# Nanobody substitutions against a bacterial cupin

The target was a bacterial cupin type-2 domain-containing protein.

Target sequence: MPNILRATDRPTDAPRTIKFEGGHYGADVSFFAVVSDPGKRVGLHVHPYTEIWMVQEGMVRFRAGEEIVEAEPGDIMIVEPETAHGFENIGDGVLKMMCIHDAPGITQTFLDPDDA

Starting nanobody, numbered sequentially: QVQLQESGGGLVQAGGSLRLSCAASERISSFYTFGWFRQGPGKEREFAAAIRWDDDKTYYADSVKGRFTISRDNDKNTVYLQMNSLKPDDTAVYYCAADRDYAGGSVRAPDMYDYWGQGTQVTVSS

Here is the predicted structure of the unmutated complex.
């Protein structure tokens, strides 16, 4: 029988963004399933591993190193280890995206300590 | 329709203490961040304190560090601001604010909070 984390078993008052750390289940990857309203942003941070972003709904402004990129549904962005990155929902509706971390646990180090 | 309601404000002598409460119309566990902001007479609204759900990490403005403590009680569905060693400069309307989105950083920015209370007055007499 596979391990099944049912959506109906999540508390109805839980936050919309899902944080999943695969190490708890013997997996080597983790993720955020992000849900973010217009204008919300995440400040610059780094990871000691690769992160992969896939936009599912909405429009995002992505910062990585010196680059600023706007991305749409279906776009996949790959962030190398120790590359400073962050994002902002620049659409007029909800942003949904998968943020996959190539590690069994999530580690984030924010460049501005007041952001962490 | 999320509603936040502050209480616990009032008049207190310098050096005294007050505890502010923020009650929410939904479970406080549905929010990633709660913050307290304040606006003194003739001043801009400024950040005082914040608490994150994920790790209960707390954040404070330099002007209140060591004197104010933010906390939450999931059983009472309430966020608190314990204010000790109050000074006349702490006189302000204090606002509770909340946000649902995962937001690494920016707890100090008012525009990152979608839900706001009506405010409670704190007056510190010398």
């Amino acid at each position: 029988m596979p391990n099944i984390l049912r959506a109906t078993d999540r508390p109805t008052d839980a936050p919309r963004t899902i944080k999943f750390e695969g190490g708890h289940y013997g997996a080597d990857v983790s993720f955020f399933a992000v849900v973010s309203d217009p204008g919300k942003r995440v400040g610059l941070h780094v990871h000691p591993y690769t992160e992969i972003w896939m936009v599912q709904e909405g429009m995002v402004r992505f910062r990585a190193g010196e680059e600023i990129v706007e991305a749409e549904p279906g776009d996949i962005m790959i962030v190398e280890p120790e590359t400073a990155h962050g994002f902002e929902n620049i659409g007029d509706g909800v942003l949904k995206m998968m943020c996959i971390h190539d590690a069994p646990g999530i580690t984030q180090t924010f460049l501005d300590p007041d952001d962490a | 329709q999320v509603q936040l309601q502050e209480s616990g404000g009032g008049l207190v002598q310098a050096g005294g203490s007050l505890r502010l409460s923020c009650a929410a119309s939904e479970r406080i566990s549905s929010f990633y961040t709660f913050g307290w902001f304040r606006q003194g007479p003739g001043k801009e609204r400024e950040f005082a304190a914040a608490i994150r759900w994920d790790d209960d990490k707390t954040y404070y403005a330099d002007s209140v560090k060591g004197r104010f403590t933010i906390s939450r009680d999931n059983d009472k569905n309430t966020v608190y601001l314990q204010m000790n060693s109050l000074k006349p400069d702490d006189t302000a309307v204090y606002y509770c604010a909340a946000d649902r989105d995962y937001a690494g950083g920016s707890v100090r920015a008012p525009d990152m909070y979608d839900y706001w209370g009506q405010g409670t007055q704190v007056t510190v007499s010398s």

All structures, and all gains or losses in binding, were computed rather than measured.

## A109Q, P110A and M112Q

In the binder's CDR3, Ala109 grazed target Arg41, Pro110 had no lasting contact, and Met112 lay against target Lys40 and Arg41. Against the starting nanobody, this design was predicted to win on affinity, and it became the baseline. Gln112 kept the packing and added hydrogen bonds to the target backbone at Gly39 and Arg41. Its amide may have suited this polar strand, although no substitution was tested alone.

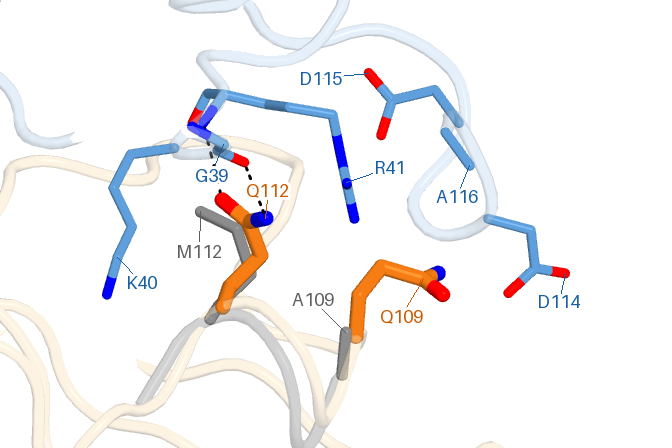
M112Q and A109Q near target Gly39, Lys40 and Arg41, with old side chains gray, new ones orange and target residues blue. The close-ups each come from a single predicted structure, whose polar contacts are dashed; the text counts only contacts that most of the models share.

## S29R, Y32H and R108L

In CDR1, Ser29 brushed target Asp13 to Pro15, while Tyr32 packed against target Pro15 and Thr17. CDR3's Arg108 hydrogen-bonded to the backbone of target Pro113. With these substitutions, expected affinity decreased, and the baseline stood. The binder shifted, His32 moved to target Ala116, and binder Ser30 lost its backbone bond to target Asp13, suggesting that CDR1 had lost its footing.

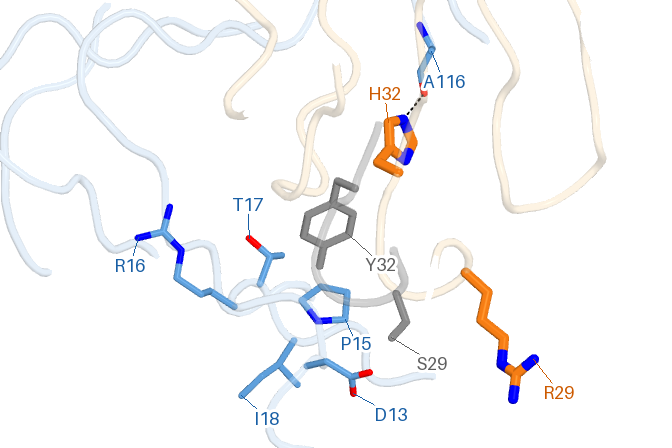
Y32H and S29R, with target Asp13, Pro15, Thr17 and Ala116.

## R27K, Y32K and R52W

Binder Arg27 rested on target Asp13, Tyr32 on target Pro15 and Thr17, and CDR2's Arg52 skimmed target Phe110. Predicted binding was severely impaired, so the design was dropped. Lys27 scarcely reached its partner, Lys32 retained only target Pro15, and Trp52 found no stable contact. Flexible lysine may have been a poor replacement for the tyrosine ring.

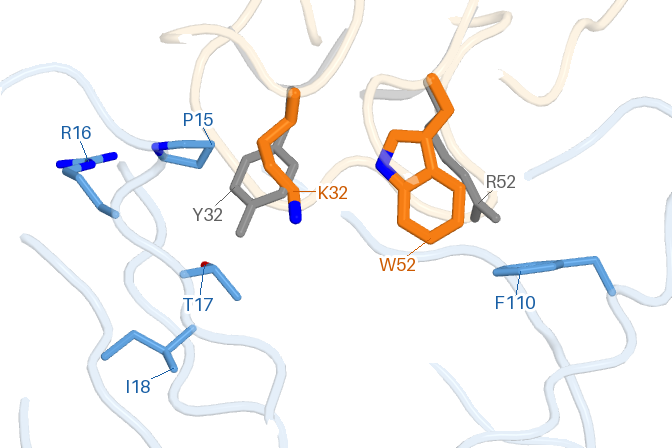
Y32K and R52W, with target Pro15, Thr17 and Phe110.

## R27E, D99T and D101W

Binder Arg27 touched target Asp13, while CDR3's Asp99 and Asp101 formed salt bridges with target Lys40 and Arg16, respectively. Against the baseline, the variant lost heavily on predicted affinity and was discarded. It could not be placed reliably. Plausible causes included an acid facing target Asp13 and a bulky ring replacing the partner of target Arg16.

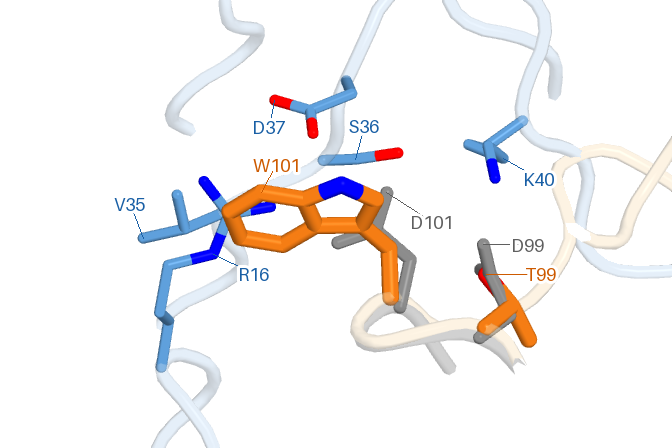
D101W and D99T laid onto the baseline pose, near target Arg16, Ser36, Asp37 and Lys40.

## S30R, D54A and D99Q

Binder Ser30 bonded backbone to backbone with target Asp13, and CDR2's Asp54 and CDR3's Asp99 paired with target Lys19 and Lys40, respectively. Computed affinity fell sharply, leaving the baseline in place. No trustworthy pose emerged. Removing charge pairs while crowding CDR1 could have been responsible.

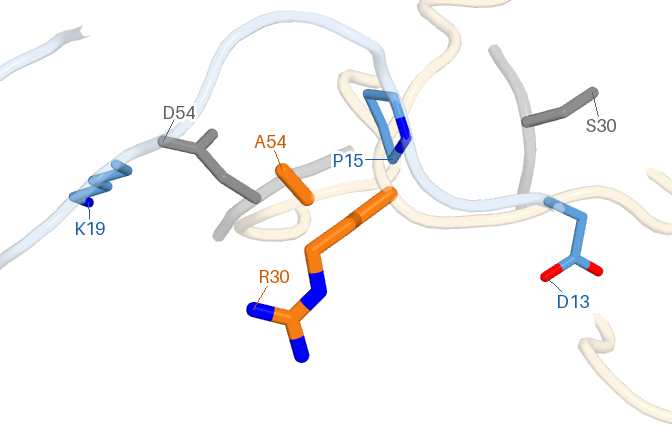
S30R and D54A superimposed on the baseline pose, near target Asp13, Pro15 and Lys19.

## D99E, A103V and D111S

In CDR3, Asp99 paired with target Lys40, Ala103 grazed target Arg41, and Asp111 formed a salt bridge with that arginine. Modelled binding was impaired, and the substitutions were not kept. In a shifted pose, Glu99 retained its bridge and Val103 packed against target Lys40 and Phe87, but Ser111 lost contact. The new packing apparently did not compensate.

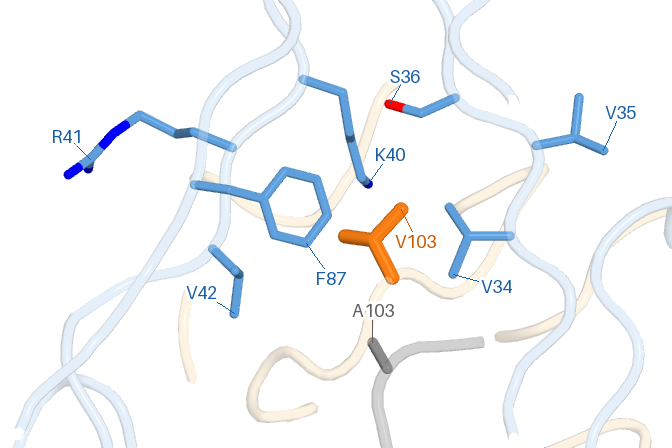
A103V, with the old binder laid onto the new pose, near target Lys40, Arg41 and Phe87.

## Y113D

CDR3's Tyr113 made only glancing contact with target Lys40. The variant was predicted to lose badly to the baseline and was set aside. Asp113 found no partner, the binder moved, and its Tyr32 and Tyr102 left target Thr17 and Val42, respectively. So marginal a contact hardly explained the loss; the ring may have supported the loop's shape.

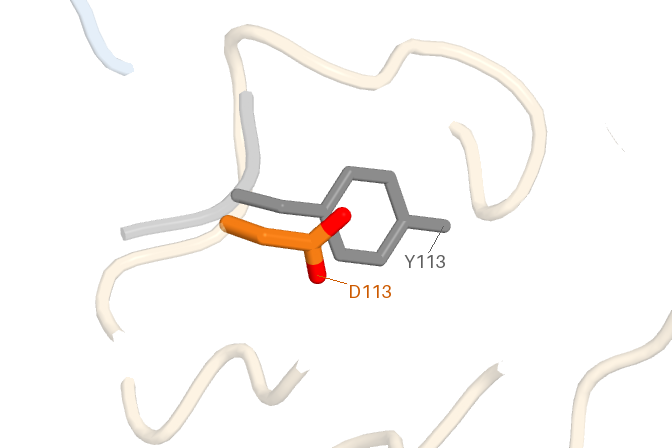
Y113D, with no target residue close enough to be drawn.

## W53L, G105L and D111S

CDR2's Trp53 packed against target Pro15. In CDR3, Gly105 lay lightly against target Gly43 and Phe110, and Asp111 paired with target Arg41. Expected affinity decreased steeply, and the baseline was retained. The pose was uncertain, but lost ring packing, a missing salt bridge and crowding at the former glycine could each have contributed.

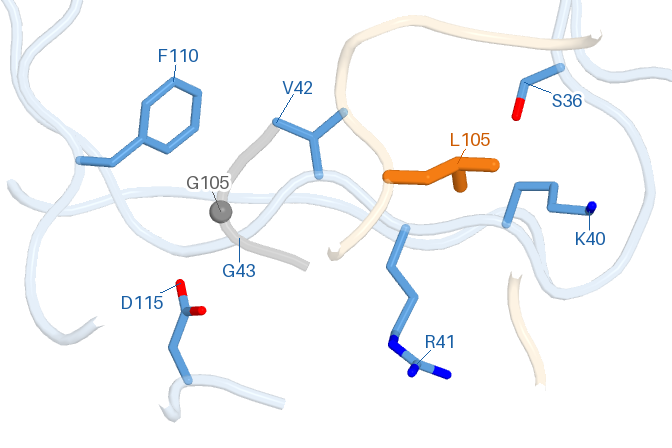
G105L laid onto the baseline pose, near target Val42, Gly43 and Phe110.

## R27K, Y32K and G104R

Binder Arg27 and Tyr32 held the target's Asp13 to Thr17 loop, while CDR3's Gly104 bonded backbone to backbone with target Gly43. Predicted binding was greatly impaired, and the design was abandoned. No dependable pose was found. The CDR1 substitutions had already appeared in a poor design, so Arg104 could not be blamed alone.

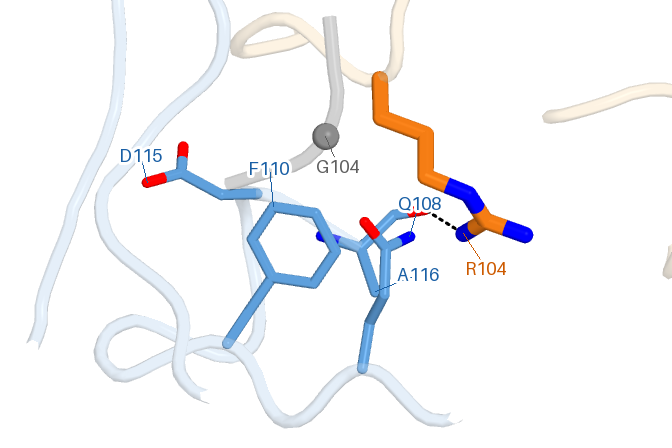
G104R, with target Gln108, Phe110, Asp115 and Ala116.

## R52L, Y59F and R108H

CDR2's Arg52 and Tyr59 both skimmed target Phe110, and binder Arg108 contacted target Pro113. This variant won on computed affinity and became the baseline. Phe59 packed against target Phe110, Leu52 had no lasting contact, and His108 lay loosely near target Asp114 and Asp115. Binder Asp55 gained a salt bridge with target Lys19. Less polar surroundings may have suited the target's phenyl ring, though the credit could not be divided.

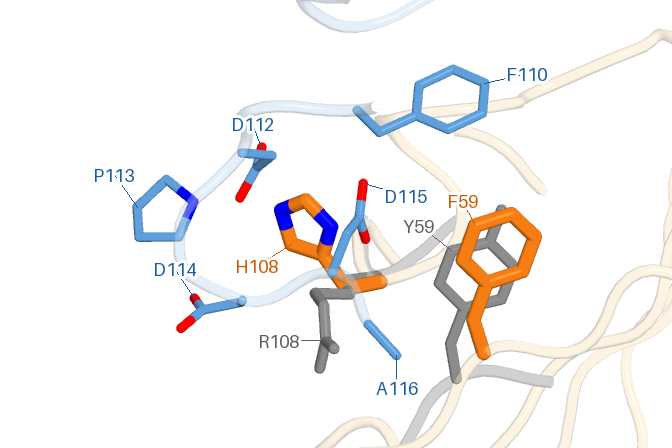
R108H and Y59F, with target Phe110, Pro113, Asp114 and Asp115.

## G104V

Binder Gly104 met target Gly43 through a backbone hydrogen bond. With valine there, predicted affinity decreased, so glycine stayed. Val104 preserved the bond and added packing against target Phe110, while binder Arg27 lost its salt bridge to target Asp13. The local contacts did not explain the decline; the loop may have needed glycine's conformational freedom.

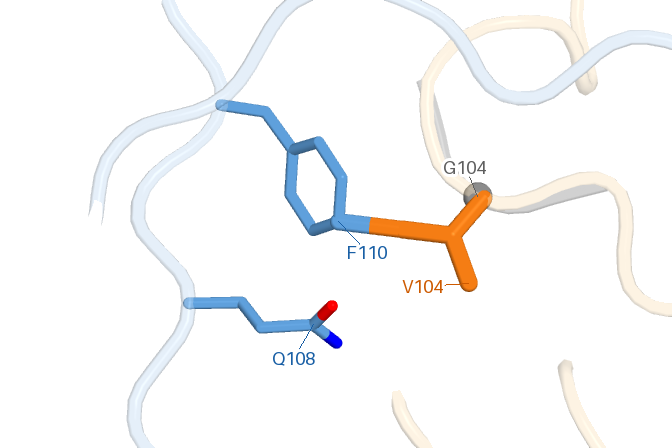
G104V beside target Gln108 and Phe110.

## W53L

Binder Trp53 lay against target Pro15. Under this substitution alone, modelled binding was impaired, and tryptophan was kept. Leu53 made no steady contact, and binder Phe59 also parted from target Phe110. Broad aromatic faces pack well against proline, and leucine was probably too small to do the same job.

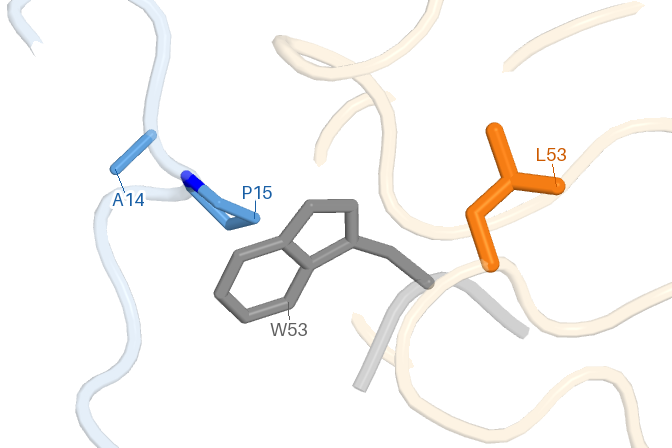
W53L near target Ala14 and Pro15.

## D99S

Binder Asp99 packed against target Lys40 and formed a salt bridge with it. The variant was predicted to beat the baseline on affinity, and replaced it. Ser99 only brushed the lysine, so the contacts offered no explanation. Binder Asp114 still paired with target Lys40, perhaps making another acid redundant and costly to desolvate. Threonine, glutamine and glutamate had been tried here only alongside other substitutions.

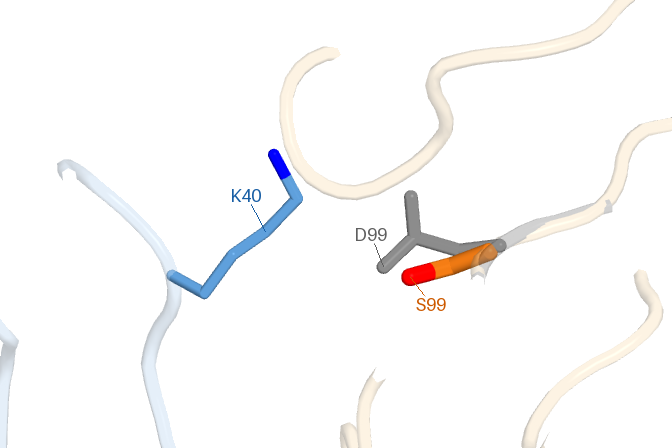
D99S near target Lys40.

## W53L, A103F and Q109S

Binder Trp53 covered target Pro15, while Ala103 grazed target Arg41 and Gln109 hydrogen-bonded to it. Expected affinity dropped markedly, and the baseline held. Ser109 kept the bond, but Phe103 made only faint contacts and Leu53 had no steady partner. Binder Ser29 and Ser30 lost their hydrogen bonds to target Asp13, which probably compounded the cost of removing tryptophan.

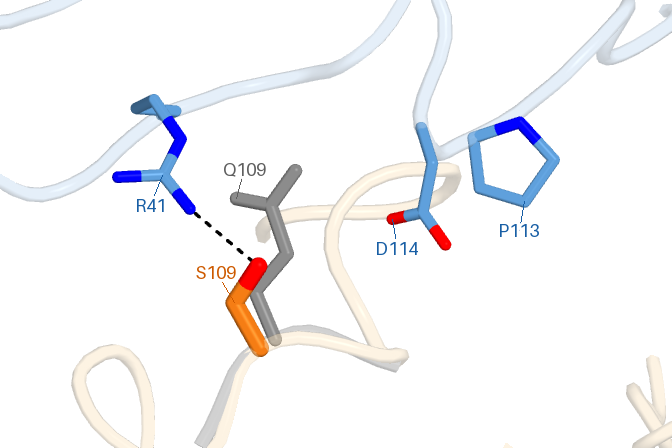
Q109S, with target Arg41, Pro113 and Asp114.

## K57S, S106T and H108R

CDR2's Lys57 packed against target Phe110. In CDR3, Ser106 bonded to the backbone of target Arg41, and His108 now engaged target Pro113 and Asp114. Predicted binding was impaired, and the design was not adopted. Thr106 kept its bond and Arg108 formed salt bridges with target Asp114 and Asp115, but binder Ser57 and Phe59 both lost target Phe110. That lost packing may have outweighed the new charge pairs.

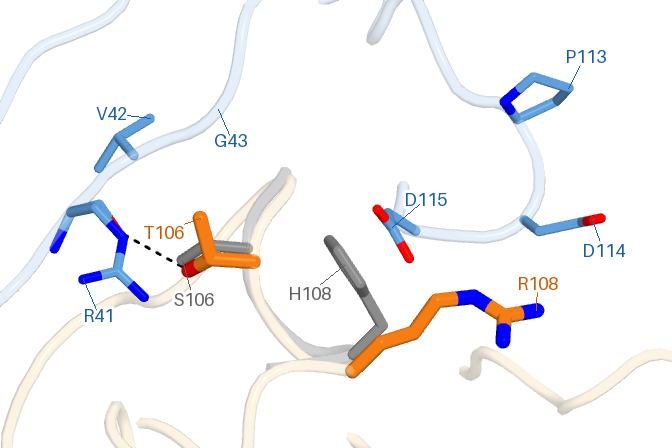
S106T and H108R, with target Arg41, Val42, Asp114 and Asp115.

## S30H, G104M and H108Y

Binder Ser30 and Gly104 made backbone bonds with target Asp13 and Gly43, respectively, and His108 hydrogen-bonded to target Asp114. Against the baseline, the variant lost heavily on computed affinity and was discarded. His30 bonded to target Thr12 instead, and Tyr108 retained only packing against target Pro113. Met104 kept its bond and reached target Gln108 and Phe110, but, as with valine, extra packing apparently did not pay.

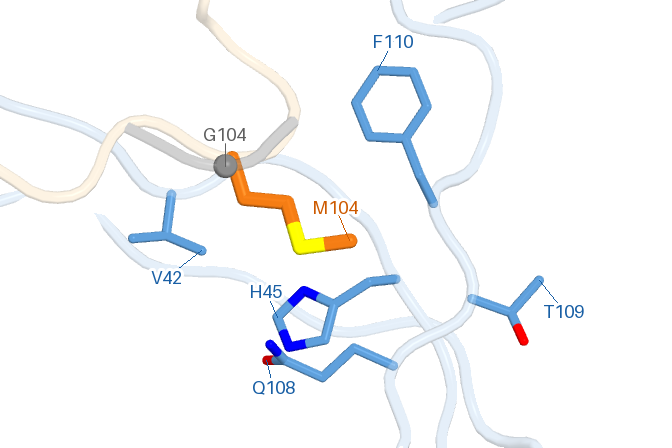
G104M, with target Val42, Gln108 and Phe110.

## The resulting nanobody

The best design carried R52L, Y59F, D99S, R108H, A109Q, P110A and M112Q. It was predicted to bind far better than the starting nanobody, with a confidently modelled interface.

Final sequence: QVQLQESGGGLVQAGGSLRLSCAASERISSFYTFGWFRQGPGKEREFAAAILWDDDKTFYADSVKGRFTISRDNDKNTVYLQMNSLKPDDTAVYYCAASRDYAGGSVHQADQYDYWGQGTQVTVSS

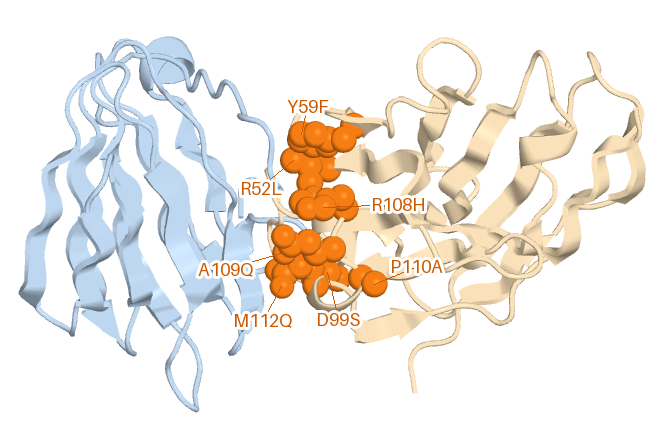
The final complex, with the target pale blue, the binder pale orange and substituted side chains as orange spheres.

## What the predictions favored

Along the target's Gly39 to Gly43 stretch, the predictions favored polar partners: binder Ser106, Gln109 and Gln112 for hydrogen bonds, Asp111 for target Arg41, and Asp114 for target Lys40. Serine outperformed aspartate at binder position 99, and glycine fared best at 104.

The target's Asp13 to Thr17 loop was best served by binder Arg27, Ser29 and Ser30 around the aspartate, with Tyr32 and Trp53 against the proline. Binder Asp101 complemented target Arg16, and Asp54 and Asp55 complemented target Lys19. Binder Lys57, Phe59 and Tyr102 packed around target Phe110, with His108 beside target Pro113 and Asp114. Many of these preferences rested on contacts or combined substitutions.

The clearest things to avoid, each tested alone, were leucine for binder Trp53, valine for Gly104 and aspartate for Tyr113. Added packing or salt bridges did not by themselves ensure better predicted binding.